Researcher: The target is a helix-turn-helix transcriptional regulator from Clostridium, possibly one domain of it: MKERVNLADNLRMYRAKNRLSQRELASISGISHRTIVDAEKSIKHRLSFERVLKLAEALDITLETLIVEKF

The starting binder is a nanobody, numbered sequentially rather than by an antibody scheme: QVQLVESGGGLVQAGGSLRLSCAASGRTSSVRSYGWFRQAQGKEREFVATIFLLSGSTYYTNSVKGRFTISRDDATNTVYLQMNSLKPEDTAIYYCAAKVRATGGVNLGPEGYDYWGQGTQVTVSS

This is the structural model for those sequences.
Amino acid sequence: MKERVNLADNLRMYRAKNRLSQRELASISGISHRTIVDAEKSIKHRLSFERVLKLAEALDITLETLIVEKF
Amino acid sequence: QVQLVESGGGLVQAGGSLRLSCAASGRTSSVRSYGWFRQAQGKEREFVATIFLLSGSTYYTNSVKGRFTISRDDATNTVYLQMNSLKPEDTAIYYCAAKVRATGGVNLGPEGYDYWGQGTQVTVSS
Repeated sequence: MKERVNLADNLRMYRAKNRLSQRELASISGISHRTIVDAEKSIKHRLSFERVLKLAEALDITLETLIVEKF
Repeated sequence: QVQLVESGGGLVQAGGSLRLSCAASGRTSSVRSYGWFRQAQGKEREFVATIFLLSGSTYYTNSVKGRFTISRDDATNTVYLQMNSLKPEDTAIYYCAAKVRATGGVNLGPEGYDYWGQGTQVTVSS
């Protein structure tokens, strides 16, 4: 069974690489702290395209890097 | 390959306003974000504000929130910093910077920006 790396996993990983708390990422991206917490838990909250874009910019990665699932 | 030229600096009394401009030319289609930095005499260059070009989102250092506004005119590739309610501690050389690389690391530090302007002096007297 291949292990999936998804948006939630990428978000946690790149936030950690940037040494940002969830609250700091919220501040930089303009996205609410709760939305970031929920997104990192892989809860069934679908992020809008605009929110994913803001997260990628705040993490200084490409949109593709943030959203591409890896096996 | 991106050239940045700042203008609009000068001497202003505390409580006053200035608008800085940064004219961008060259391969500007590759720019991911523009930022403003400042350097006071004897201090390190510090982050002031950034605008992310895909979303239009902006972010500010705490000491300028509510007083400074970064914006961009798409038609002219000009980035602005509107500075209101200026304080003597805002005195510095202000630099425009452009990021063209996604580094996955330091996002808001000076090392995260690839191209820099020459700077423009802002002096706020009491």

How does it sit?

Modeller: All structures and outcomes here are computed predictions, not measurements. The binder's CDR2 lies against helices: F52 and Y59 cover the target's S27, I28 and E57, while L54 and S55 hydrogen-bond to that E57. In CDR3, K99, T103 and G104 engage the target's loop residue D60, and A102 and L108 touch its I61 and I28. R32 in CDR1 bonds to the target's I61 backbone.

Researcher: Binder S55 rests on the target's L53 and K54 and bonds to E57 through backbone and side chain. Which way would binding move with S55N?

Modeller: Sharply downward, by prediction. The mutant has no reliable pose. Asparagine is polar too, but may be too long to reproduce serine's close hydrogen bonding.

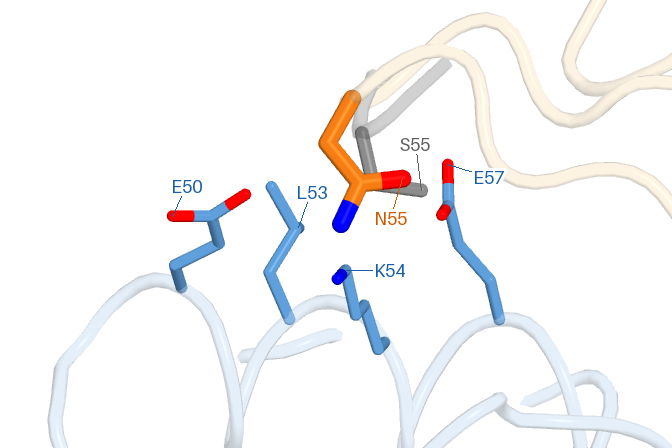
S55N overlaid on the earlier pose near target L53, K54 and E57, with the old side chain gray, the new one orange and target residues blue. Throughout, dashed lines are the polar contacts of just the one model drawn; a bond that most other predictions lack is treated as absent in the text.

Researcher: Take S55K at that site with Y59S, replacing the ring on the target's S27 and I28. Is the pair likely to strengthen binding?

Modeller: No, it probably weakens it greatly, and the placement becomes uncertain. Lysine could be repelled by the target's K54 and serine covers less than tyrosine, but this mutant cannot separate the two.

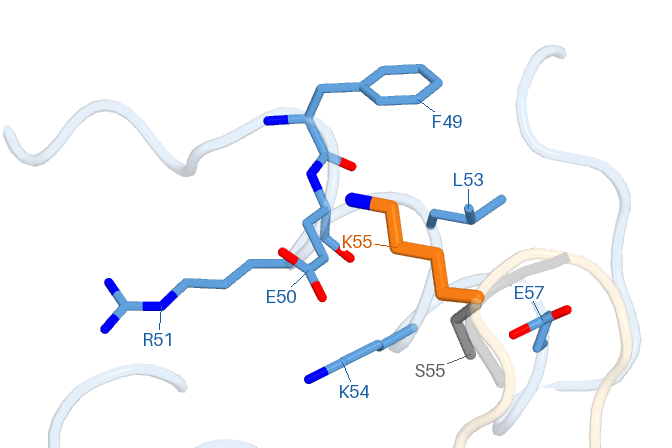
S55K overlaid on the earlier pose near target L53, K54 and E57.

Researcher: Binder F52 lies against the target's I28 and E57. Does F52Y make it stick better?

Modeller: No, predicted binding is worse, with no dependable pose. The added hydroxyl may be awkward to accommodate in this design.

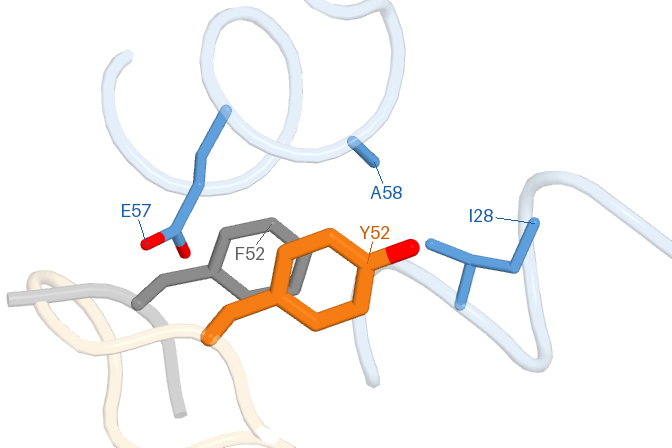
F52Y beside target I28, E57 and A58.

Researcher: Binder S57 only grazes the target's S29 and K54. Would S57A gain or lose affinity?

Modeller: It is likely to lose affinity, and its position on the target is unresolved. Such faint contacts explain little, though the hydroxyl might help shape CDR2.

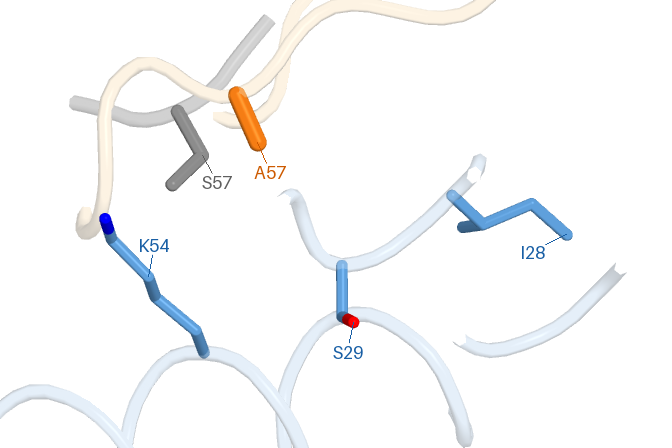
S57A beside target I28, S29 and K54.

Researcher: Does S57T, at the same lightly touching position, reduce binding?

Modeller: No, it increases predicted binding and becomes the best design so far. T57 settles against the target's S29. Binder V106 gains contact with target N18 and L59, while binder L108 leaves I28. Threonine keeps the hydroxyl and adds a methyl, which plausibly fills a small gap.

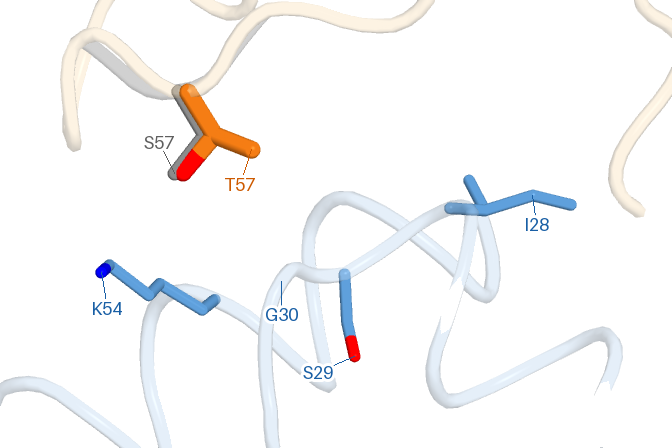
S57T beside target I28, S29, G30 and K54.

Researcher: With T57 kept, Y59Q replaces the ring covering the target's S27 and I28. Where would binding go?

Modeller: Far downward, most likely. Q59 merely brushes those residues, and binder K99 stops packing against target D60. A flexible amide seems a poor substitute for a broad ring over isoleucine.

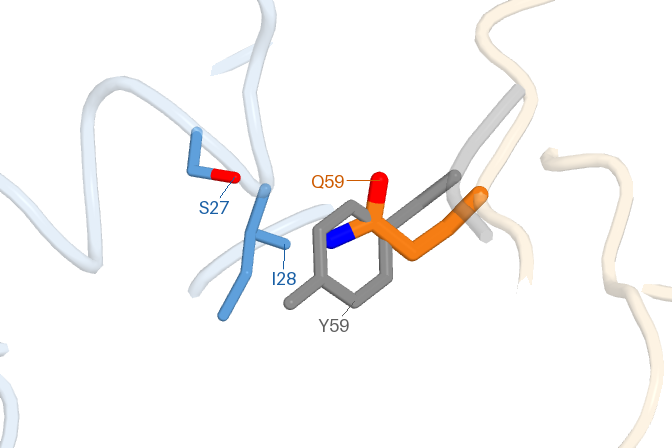
Y59Q beside target S27 and I28.

Researcher: Binder F52 and Y59 both touch the target's I28. Is F52N with Y59N likely to strengthen binding?

Modeller: No, a large loss is predicted, with no trustworthy pose. Two small amides probably leave that hydrophobic side chain uncovered, though neither can be blamed individually.

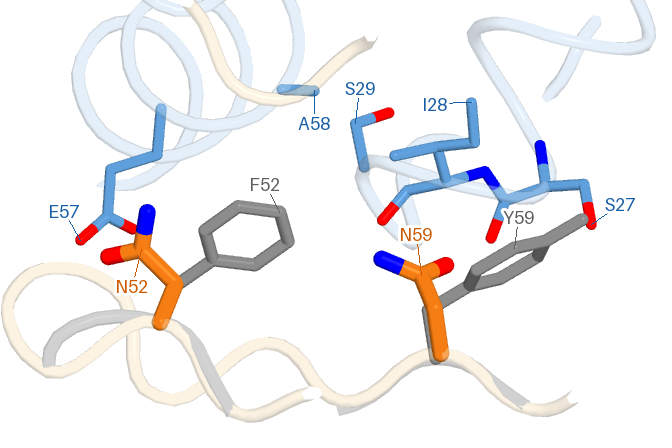
F52N and Y59N overlaid on the earlier pose near target S27, I28 and E57.

Researcher: Binder G104 makes a backbone-to-backbone hydrogen bond with the target's D60. Does G104R improve the grip?

Modeller: No, modelled binding worsens. R104 hardly reaches D60, and binder V106 loses target N18 and L59. Despite arginine's complementary charge, the close backbone approach may depend on glycine's size and flexibility.

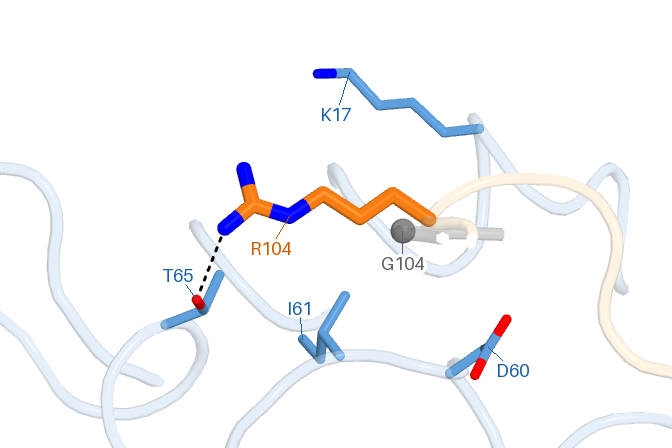
G104R near target K17, D60 and I61.

Researcher: Binder K99 leans on the target's D60 and forms a salt bridge with it. Is K99R likely to gain or lose affinity?

Modeller: Likely to lose a great deal, and no convincing pose emerges. The charge is unchanged, so arginine's longer reach and wider tip may be the problem.

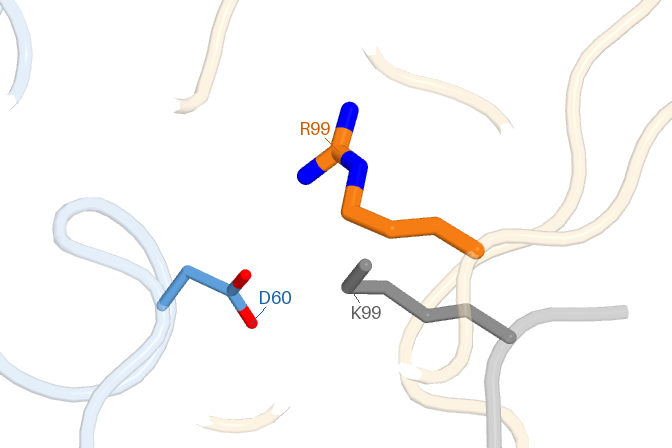
K99R beside target D60.

Researcher: Back to the binder's ring on target I28 and E57: does F52R reduce binding?

Modeller: Yes, heavily in the prediction, leaving the pose uncertain. Arginine could in principle pair with E57, but its charge probably suits the neighbouring I28 poorly.

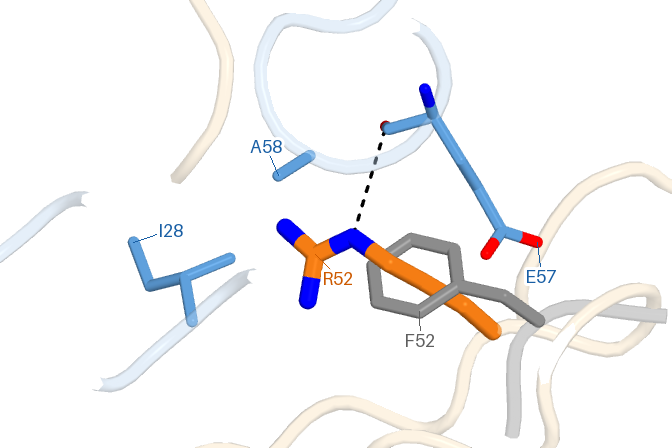
F52R beside target I28, E57 and A58.

Researcher: And if the best design so far acquires F52A at that site, which way does binding move?

Modeller: Steeply downward, most likely, again without a settled pose. Alanine is nonpolar but presumably too small to span the target's I28 and E57.

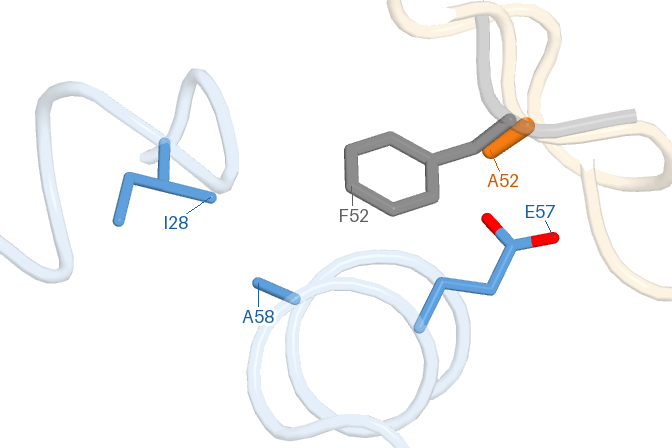
F52A beside target I28, E57 and A58.

Researcher: Binder R32 now forms a salt bridge with the target's D60 and bonds to its I61 backbone. Is R32K likely to strengthen binding?

Modeller: No, it is probably neutral, so R32 stays. K32 makes neither interaction and only skims the target's E57, suggesting that those bonds contribute little overall.

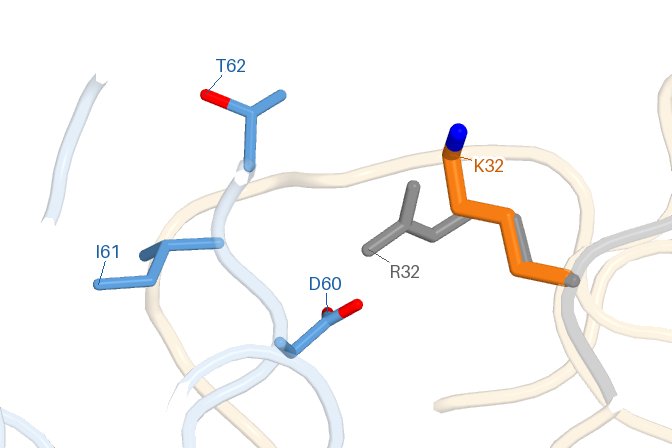
R32K near target D60, I61 and T62.

Researcher: Binder G105 sits at the fringe of the target's N18, L59 and D60. Does G105I make it stick better?

Modeller: Yes, predicted binding improves greatly, making this the best design so far. I105 itself still touches those residues only lightly, but binder G104 adds a backbone hydrogen bond to target D60, and binder V106 reaches target L20. The branched residue may stiffen CDR3 in a shape that helps its neighbours.

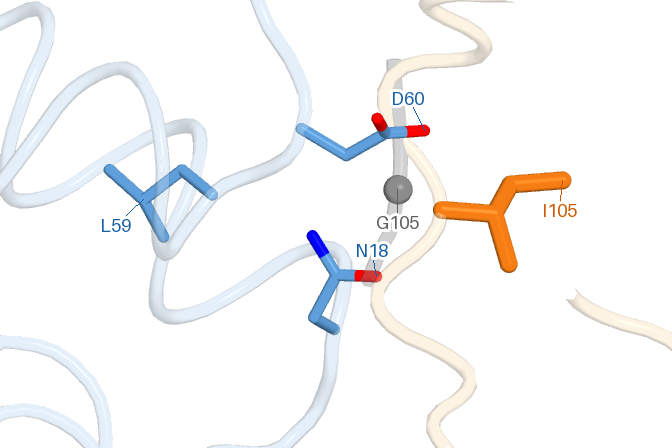
G105I beside target N18, L59 and D60.

Researcher: With T57 and I105 in place, binder F52 still contacts the target's I28 and E57. Would F52Y gain or lose affinity here?

Modeller: Likely neither; affinity probably holds, and F52 stays. Y52 rests on E57 but no longer on I28. This mutation was costly in the starting design, so the changes since may make the interface more forgiving.

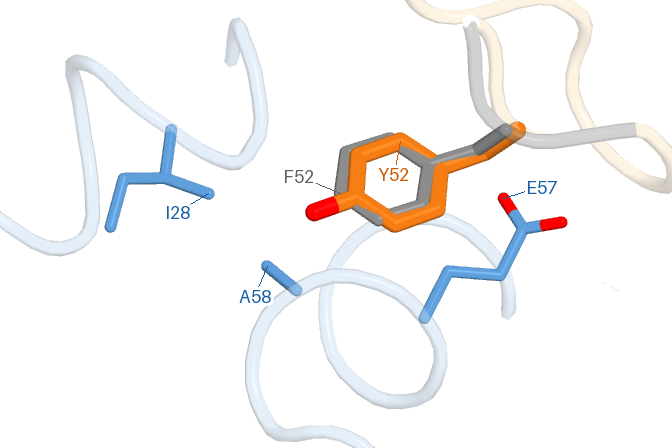
F52Y beside target I28, E57 and A58.

Researcher: Binder V106 nestles against the target's N18, L20 and L59, with a backbone bond to N18. Does V106L reduce binding when combined with F52P, which replaces the ring on I28 and E57?

Modeller: Yes, the predicted reduction is large, and the pose cannot be trusted. Proline removes the ring and could distort CDR2, while leucine might crowd its site. Their separate effects are unknown.

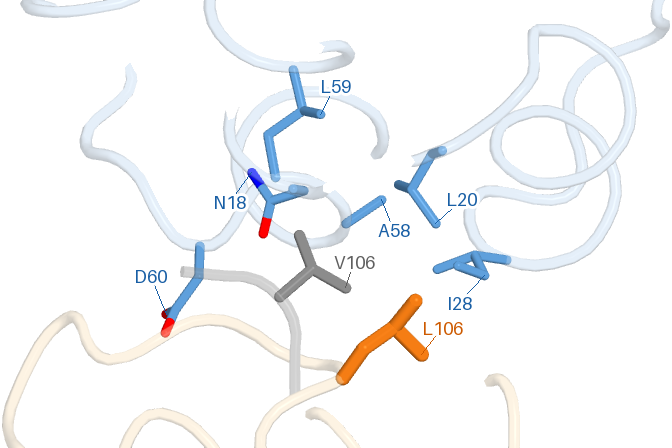
V106L near target N18, L20 and L59.

Researcher: Binder Y59 still covers the target's S27 and I28. Which direction would Y59K take binding?

Modeller: Strongly downward, by prediction. K59 bonds to the S27 backbone and touches I28, but binder F52 loses I28, and binder K99 and T103 each lose a contact with target D60. The ring may help seat the whole binder, which a new hydrogen bond does not make up for.

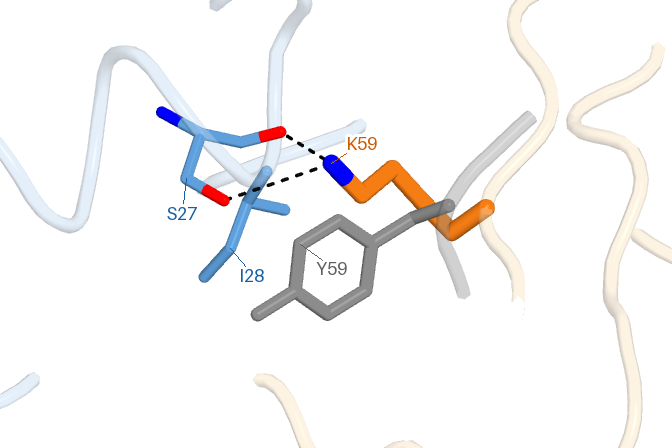
Y59K beside target S27 and I28.

Researcher: Binder A102 touches the target's I61, and L108 is back against its I28. Is A102L with L108F likely to strengthen binding?

Modeller: Yes, likely, and this becomes the best design so far. L102 spreads over the target's D60, I61 and T62, and F108 keeps the I28 contact. Binder R32 loses its bonds to D60 and I61, and K99 packs less on D60 while keeping its salt bridge. Greater hydrophobic coverage plausibly outweighs those losses, but neither mutation can take the credit alone.

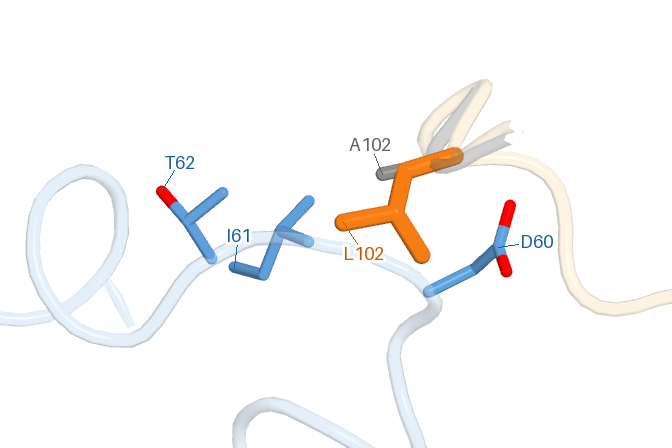
A102L beside target D60, I61 and T62.

Researcher: Keeping both, does Y59S alone, replacing the ring on the target's S27 and I28, make the binder stick better?

Modeller: No, predicted binding is much worse. S59 has no consistent contact with the target, probably because it is too short to reach.

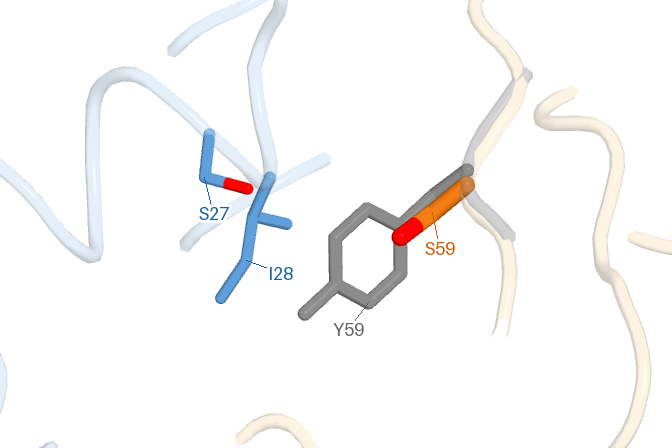
Y59S near target S27 and I28.

Researcher: Which design is best overall?

Modeller: The one carrying S57T, G105I, A102L and L108F. It has a confidently modelled interface and is predicted to bind far better than the start: QVQLVESGGGLVQAGGSLRLSCAASGRTSSVRSYGWFRQAQGKEREFVATIFLLSGTTYYTNSVKGRFTISRDDATNTVYLQMNSLKPEDTAIYYCAAKVRLTGIVNFGPEGYDYWGQGTQVTVSS

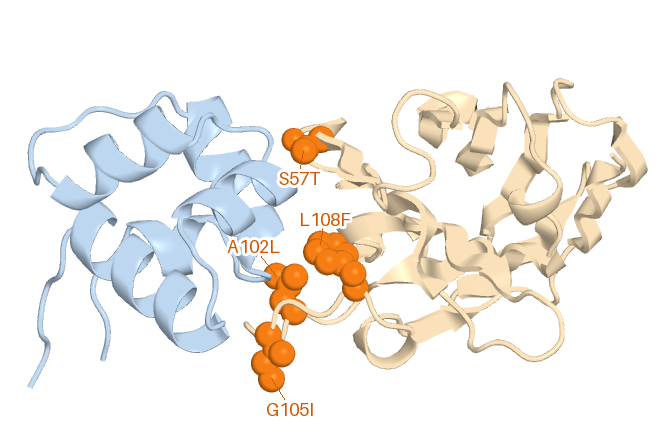
The final complex, with the target pale blue, the binder pale orange and side chains that differ from the start as orange spheres.

Researcher: What does this target want from a binder?

Modeller: The predictions favor aromatic cover around the target's I28, with tyrosine at binder position 59 and phenylalanine at 52, where tyrosine is tolerated only in the improved background. They favor small hydroxyl residues in CDR2: serine at 55 to bond with target E57, and threonine at 57 against target S29.

Around the target's D60, they favor lysine at binder position 99 and glycine at 104, with T103 supplying further hydrogen bonds. Isoleucine at 105 appears to support that loop, while V106 meets target N18 and L59. Larger hydrophobic residues at 102 and 108 are favored as a pair, and the bonds from binder R32 look dispensable.

They argue against replacing either CDR2 ring with a small or flexible side chain, enlarging position 55, dropping the hydroxyl at 57, or putting arginine at 99 or 104 simply because the target's D60 is acidic.